# Designing a nanobody against an ArsR/SmtB family transcription factor

The target was an ArsR/SmtB family transcription factor from the Rhizobium/Agrobacterium group.

Target sequence: MTDRFDEKARLLASMSNAARLRLLIFIVEGELSVGALAARVGISQSALSQHLAKLRDSKLVTTRRDAQTVYYRCDHVGVQKILHILGEIALPQGDGGSTGAQDVRRPVRPTVSRKRTHKPSLAS

Starting nanobody (VHH), numbered sequentially along the chain: QVQLQESGGGLVQAGGSLRLSCAASGRTSSLVRMGWFRQAPGKEREFVATVNLEYGVTVYADFVKGRFTLSRDNAKNMVYLQMNSLKPEDTAVYYCGASSKFGRAPDEKIYDYWGQGTQVTVSS

Predicted starting complex, target first:
Amino acid sequence: MTDRFDEKARLLASMSNAARLRLLIFIVEGELSVGALAARVGISQSALSQHLAKLRDSKLVTTRRDAQTVYYRCDHVGVQKILHILGEIALPQGDGGSTGAQDVRRPVRPTVSRKRTHKPSLAS
Amino acid sequence: QVQLQESGGGLVQAGGSLRLSCAASGRTSSLVRMGWFRQAPGKEREFVATVNLEYGVTVYADFVKGRFTLSRDNAKNMVYLQMNSLKPEDTAVYYCGASSKFGRAPDEKIYDYWGQGTQVTVSS
């Protein structure tokens, strides 16, 4: 029993970071290249690589190579379930608009588009 | 259950635009994703775009290449597909789909609710 709680705690610790949560909400939907992820989360590629390494080391994401491009994916059902529940949880202090959960704009596509997505990324 | 109703299809000249709408009704609180698939004559239904209803993450098929934009209004359980720069090969029946299941967004098998479809015809 204790070891199983250790595994659950490690899963939660791997997810307990705002940038990693933002990465995971994209990666669970489909696989994405490092460039596409950087555009979506709005951080440098070096910071992104550090977060992706932590997710890889925790076995929450896997990679696939196509030529010189590396794609990340998350097939972990537990991660998807946790993210879903987190989205449903009302925060103690004014849950309705705190995240801009209404039509926040945005979103950058997982398939790479060279056109400027006019859009807004999910910046914060 | 959940019912989906599409609207906005029609005939348009190449280079033109259309805006599709999909309204969800019934027990919509279980939905994780809503989006669009299309089926051209003689072809299998293919993924176009979807949005995660909790986080607003959108996923587009590669052929979209920035021409289509998916948006949503969670308060009204509506998603919209703005289709610009339409080409004759975009001619198809467009289906609204919704998923109450976890999985990868382009995977048709996770979509358990479907509308009846709306015809889009792009003349050359």
């Amino acid at each position: 029993m204790t070891d199983r709680f250790d595994e659950k705690a490690r899963l939660l610790a791997s997810m307990s970071n705002a940038a990693r949560l933002r990465l995971l909400i994209f990666i669970v939907e489909g696989e994405l290249s490092v460039g596409a992820l950087a555009a979506r989360v709005g951080i440098s590629q070096s910071a992104l690589s550090q977060h992706l390494a932590k997710l890889r080391d925790s076995k929450l994401v896997t990679t696939r190579r196509d030529a010189q491009t590396v794609y990340y994916r998350c097939d972990h059902v537990g991660v998807q379930k946790i993210l879903h529940i987190l989205g449903e949880i009302a925060l103690p202090q004014g849950d309705g608009g705190s995240t801009g959960a209404q039509d926040v704009r945005r979103p950058v596509r997982p398939t790479v588009s060279r056109k400027r997505t006019h859009k807004p990324s999910l910046a914060s | 259950q959940v019912q989906l109703q599409e609207s906005g299809g029609g005939l348009v000249q190449a280079g033109g635009s259309l805006r599709l709408s999909c309204a969800a009704s019934g027990r919509t609180s279980s939905l994780v994703r809503m989006g669009w698939f299309r089926q051209a004559p003689g072809k299998e239904r293919e993924f176009v775009a979807t949005v995660n209803l909790e986080y607003g993450v959108t996923v587009y098929a590669d052929f979209v290449k920035g021409r289509f934009t998916l948006s949503r209004d969670n308060a009204k359980n509506m998603v919209y597909l703005q289709m610009n720069s339409l080409k004759p090969e975009d001619t198809a029946v467009y289906y609204c789909g919704a998923s109450s299941k976890f999985g990868r967004a382009p995977d048709e098998k996770i979509y358990d609710y479907w509308g009846q479809g709306t015809q889009v015809t792009v003349s050359s």

All complexes described here were modeled, and the binding outcomes drawn from them are predictions, not measurements.

## Mutant 1: V32->I

The edit V32->I, in CDR1, was predicted to improve binding over the starting design. Valine had made no consistent contact with the target, whereas isoleucine just reached the target's helical residue H84, and the binder's position adjusted. The extra carbon may have helped fill a gap at the edge of the interface, although so light a contact is only a partial explanation. This mutant became the best design so far.

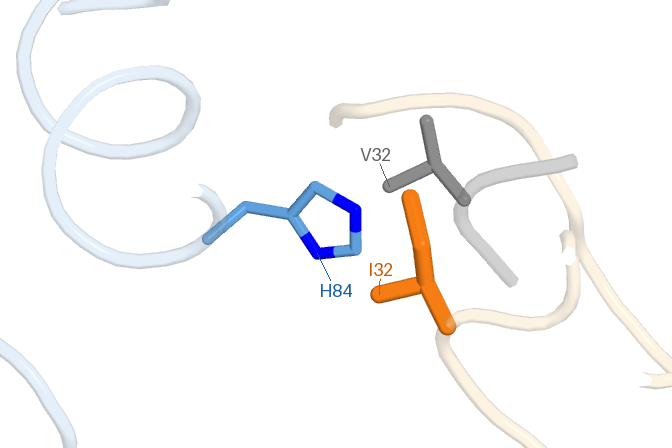
V32->I and target H84, with the old side chain in gray, the new one in orange and target residues in blue. These views use one predicted model apiece and draw its polar contacts as dashes; the text goes by what most predictions agree on, which may be fewer bonds.

## Mutant 2: Y55->I

With Y55->I in CDR2, predicted binding was much weaker than for the best design so far. Tyrosine had rested against target I25 and L83 while hydrogen bonding to the backbone of target L83 and G87. Isoleucine kept the nonpolar contacts but lost the hydrogen bonds, and a new contact between binder E54 and target E88 did not compensate. Hydrophobic bulk alone was apparently insufficient at this site. Y55 was retained.

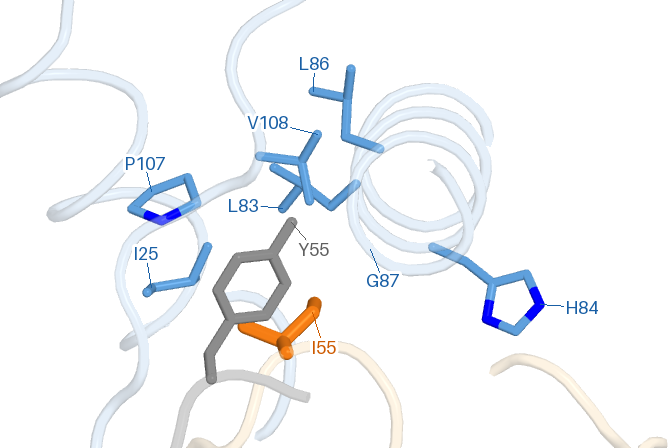
Y55->I with nearby target residues, including I25, L83, H84, L86 and G87.

## Mutant 3: G26->Q and N52->Y

Combining G26->Q in CDR1 with N52->Y in CDR2 was strongly disfavored by the calculation. Binder position 26 had no lasting target contact in either form. N52 had hydrogen bonded to E29, at the end of a target helix, while tyrosine only lay against it in an altered pose. Losing a polar partner for the carboxylate was a plausible cost, but replacing the glycine could also have strained CDR1. Neither edit was kept.

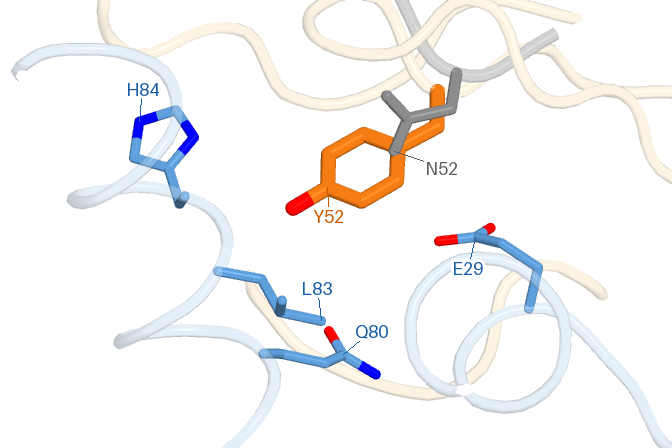
N52->Y with target E29, Q80, L83 and H84.

## Mutant 4: N52->D and G103->Q

The pair N52->D in CDR2 and G103->Q in CDR3 was predicted to be highly damaging. Beforehand, binder N52 had hydrogen bonded to target E29, and the backbone of binder G103 to target Q80. The mutant could not be placed reliably on the target, so its contacts were unknown. Aspartate might have repelled E29, and glutamine might have crowded a spot suited to glycine. Both edits were discarded.

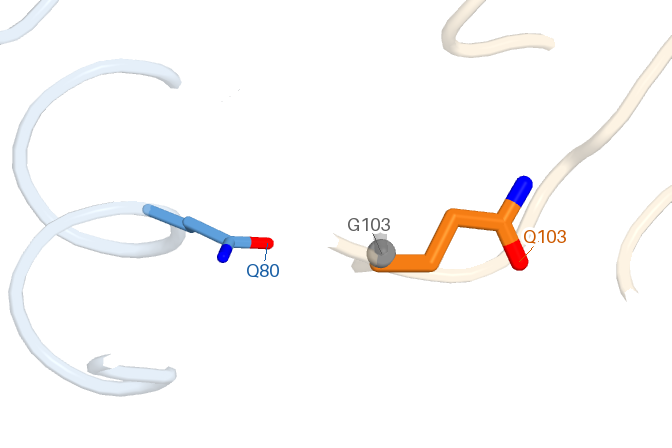
G103->Q beside target Q80.

## Mutant 5: N52->R and F102->I

Predicted binding fell sharply when N52->R in CDR2 was paired with F102->I in CDR3. Arginine replaced the hydrogen bond to target E29 with a salt bridge. Phenylalanine had covered target Q80, K81 and H84 along a helix, but isoleucine reached only Q80. As the binder moved, its I32 and E54 engaged target H84, while its V57 lost contact with E29.

The smaller side chain at 102, crowding by arginine, or both could have outweighed the attractive charge pairing. The best design so far was unchanged.

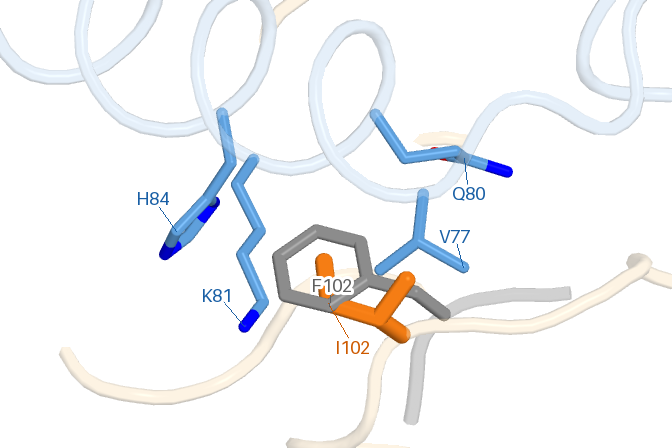
F102->I with target V77, Q80, K81 and H84.

## Mutant 6: R33->P and L53->Y

Together, R33->P in CDR1 and L53->Y in CDR2 were predicted to impair binding severely. R33 had formed a salt bridge with target E29 and a hydrogen bond with target Q80. Proline made neither, although binder N52 settled against E29. Binder position 53 had no stable target contact before or after. The missing salt bridge was the most visible loss, but either edit could also have distorted its loop. Both were dropped.

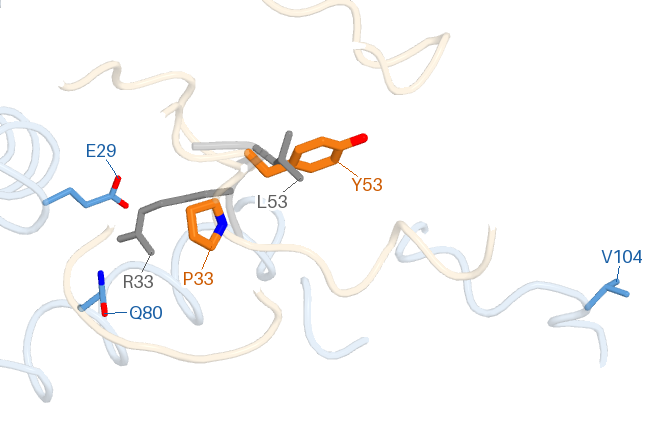
R33->P and L53->Y with target E29, Q80 and V104.

## Mutant 7: V57->P

The calculation disfavored V57->P in CDR2. Valine had sat against target I25, F26 and E29. Proline preserved the hydrophobic contacts with I25 and F26 but no longer reached E29, and the rearranged complex gained a hydrogen bond from binder E54 to target H84. Proline restricts the backbone and lacks an amide hydrogen, so it may have fitted this stretch less well despite being nonpolar. V57 stayed.

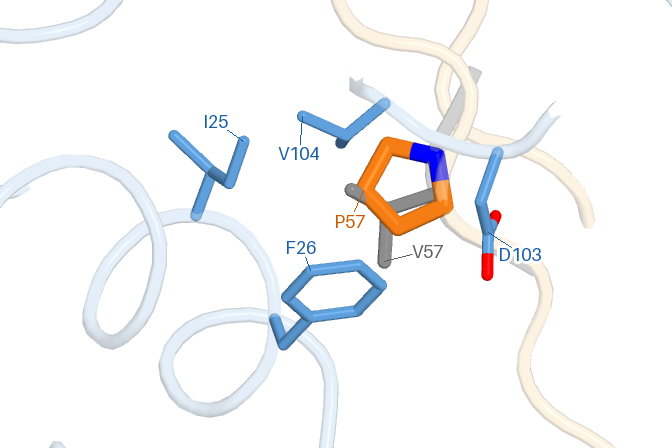
V57->P near target I25 and F26, with the old binder laid onto the new pose.

## Mutant 8: R33->K, E54->L and F102->W

The edits R33->K in CDR1, E54->L in CDR2 and F102->W in CDR3 were jointly predicted to be advantageous. Lysine preserved the salt bridge with target E29 but gave up the hydrogen bond to target Q80. Leucine kept glutamate's contact with target G87 and added H84. Tryptophan retained target Q80 and H84, traded K81 for the hydrophobic V28 and L83, and hydrogen bonded to H84.

In the adjusted pose, binder V57 left target E29, and binder G103 lost its backbone hydrogen bond to target Q80. Better nonpolar coverage around H84 probably outweighed these losses, though no single edit could be credited. All three were carried forward in the new best design so far.

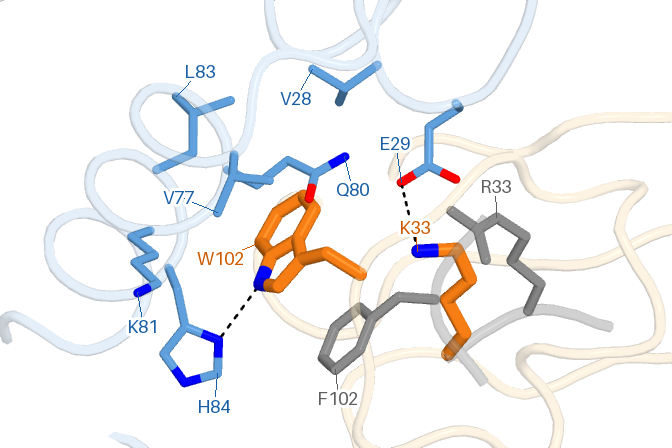
F102->W and R33->K with target residues including V28, E29, Q80, L83 and H84.

## Mutant 9: L54->Y

Predicted binding was greatly reduced by L54->Y in CDR2. Leucine had fitted against target H84 and G87, whereas tyrosine lay against H84 and E88. The effect spread to CDR3, where W102 lost target V28, L83 and its hydrogen bond to H84, and moved toward target K81. Binder G103 regained its backbone hydrogen bond to target Q80, without rescuing the result. The larger ring seemed to force a pose that unseated the tryptophan, and L54 was kept.

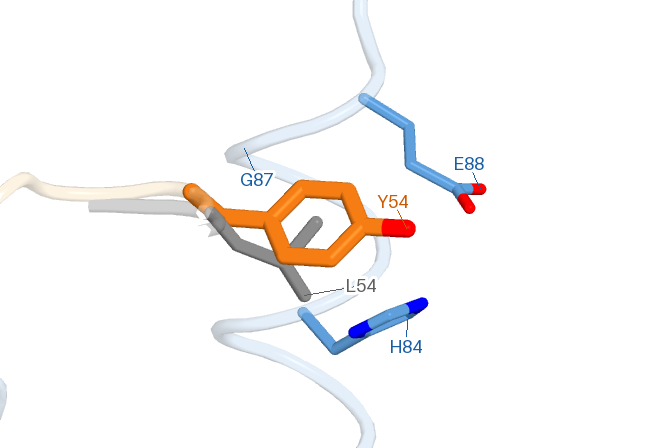
L54->Y with target H84, G87 and E88, showing the old binder laid onto the new pose.

## Mutant 10: V59->A and A105->S

With V59->A in CDR2 and A105->S in CDR3, predicted binding was weaker. Both original side chains had touched target E29. Alanine at 59 no longer did, while serine at 105 kept the backbone-to-backbone hydrogen bond and added another hydrogen bond to E29. The added polar contact may have been worth less than the lost nonpolar enclosure of the glutamate, though the edits were not tested separately. Neither was adopted.

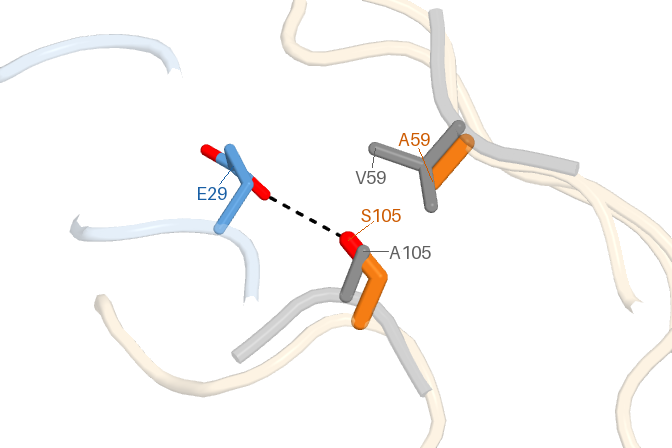
A105->S and V59->A around target E29.

## Mutant 11: Y55->F, G103->N and P106->D

The combination of Y55->F in CDR2 with G103->N and P106->D in CDR3 was predicted to be very damaging. Phenylalanine stayed against target I25 and G87 and exchanged L83 for L86, but without a hydroxyl it lost the hydrogen bonds to the backbone of L83 and G87. Binder position 103 only grazed target V28, E29 and Q80 both before and after, as position 106 did E29. Binder W102 also lost its hydrogen bond to target H84.

As in mutant 2, the result suggested a role for the tyrosine hydroxyl. However, replacing glycine and proline could have reshaped CDR3, and aspartate put a negative charge near E29. The edits were set aside.

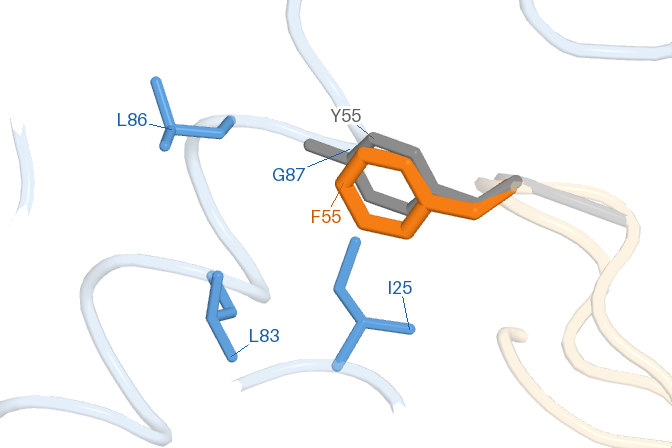
Y55->F with target I25, L83, L86 and G87, showing the old binder laid onto the new pose.

## Mutant 12: L53->R and G103->S

The calculation strongly disfavored L53->R in CDR2 together with G103->S in CDR3. Neither leucine nor arginine at 53 held a steady target contact. Serine brushed target V28 and E29, as glycine had, but no longer Q80. The binder shifted, and its W102 lost the hydrogen bond to target H84. These modest contact changes did not explain so large a drop, which may have reflected altered loop shapes. L53 and G103 remained.

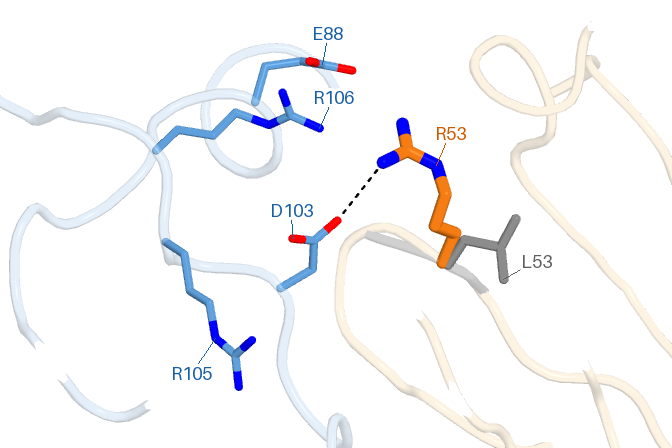
L53->R with target E88, D103, R105 and R106.

## Mutant 13: W102->I

On its own, W102->I in CDR3 was predicted to impair binding. Isoleucine contacted target Q80, K81 and H84, but lost tryptophan's reach to V28 and L83 and its hydrogen bond to H84. A backbone hydrogen bond gained between binder A105 and target E29 did not make up for this. The comparison suggested that the broad indole ring and its NH donor suited this surface better than a small branched side chain. W102 was retained.

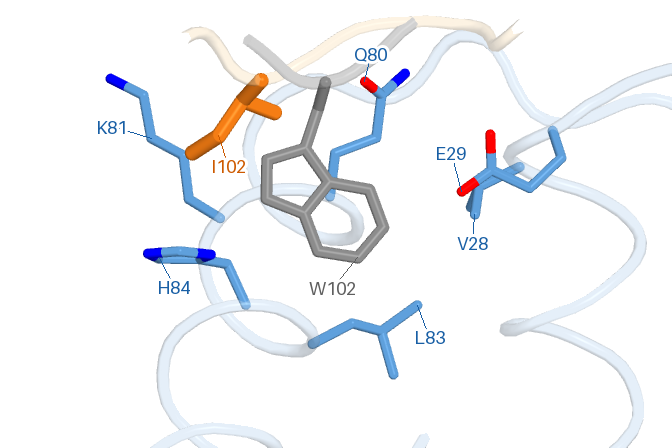
W102->I with target V28, E29, Q80, K81, L83 and H84.

## Mutant 14: I32->L and R104->Q

Predicted binding was stronger with I32->L in CDR1 and R104->Q in CDR3. Leucine lay against target H84, as isoleucine by then did. Arginine had placed its positive charge close to that of R73, on a target strand. Glutamine instead hydrogen bonded to the backbone of target I27, V28 and E31 and nestled against G30 and R73. With the change in pose, binder N52 and V57 also closed against target E29.

Exchanging charge repulsion for hydrogen bonds was the likeliest source of the gain, although a contribution from leucine could not be excluded. This mutant became the best design so far.

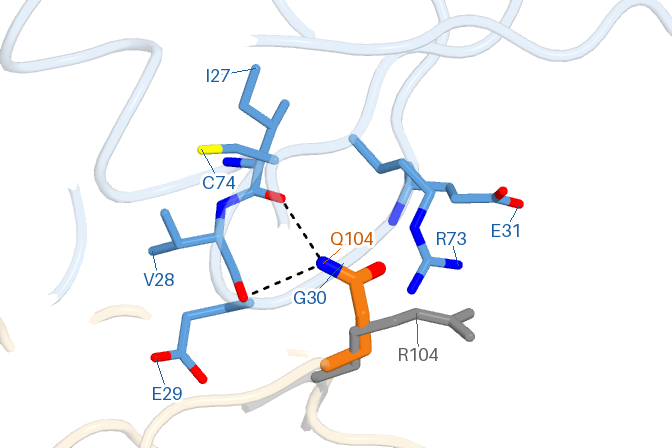
R104->Q with target residues including I27, V28, G30, E31 and R73.

## Mutant 15: S100->N and W102->F

Making S100->N and W102->F in CDR3 reduced predicted binding. Binder position 100 had no persistent target contact in either form. Phenylalanine returned to target Q80, K81 and H84, giving up V28, L83 and the hydrogen bond to H84. Binder Q104 also lost its hydrogen bond to the backbone of target E31. The pattern resembled mutant 13 and again pointed to tryptophan, though S100->N may have contributed. Neither edit was kept.

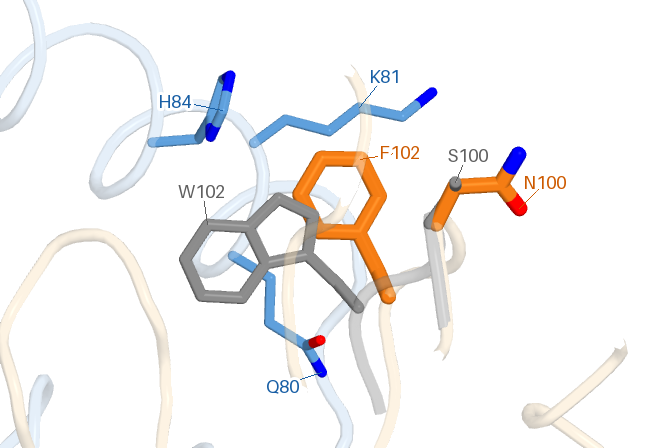
W102->F and S100->N with target Q80, K81 and H84, showing the old binder laid onto the new pose.

## The best design and what the target wanted

Mutant 14 was the best overall, with a confidently modeled interface and much stronger predicted binding than the starting design. Relative to the start, it carried V32->L, R33->K, E54->L, F102->W and R104->Q.

Final sequence: QVQLQESGGGLVQAGGSLRLSCAASGRTSSLLKMGWFRQAPGKEREFVATVNLLYGVTVYADFVKGRFTLSRDNAKNMVYLQMNSLKPEDTAVYYCGASSKWGQAPDEKIYDYWGQGTQVTVSS

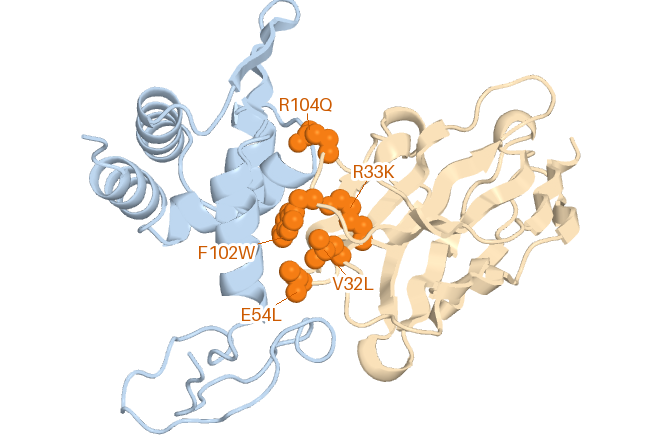
The whole final complex, with the target in pale blue, the binder in pale orange and side chains that differ from the start as orange spheres.

Around target E29, the predictions favored a positive side chain at binder position 33, a small neutral hydrogen bond donor at 52, and valines at 57 and 59, alongside the backbone hydrogen bond from A105. Beside target R73, they favored a neutral glutamine at binder position 104 that could hydrogen bond to exposed target backbone.

On the target's helical surface, the predictions favored tyrosine at binder position 55, which combined nonpolar contact with hydrogen bonds to the backbone of target L83 and G87. They also favored tryptophan at 102, spanning target V28, Q80, L83 and H84, and medium-sized aliphatic residues at 32 and 54 against H84.

The clearest things to avoid, each disfavored by the calculation as a lone edit, were isoleucine at binder position 55 or 102, tyrosine at 54 and proline at 57. Every mutant that replaced binder N52, L53 or G103 also had much weaker predicted binding, but each included other edits, so the case for preserving those residues was less direct.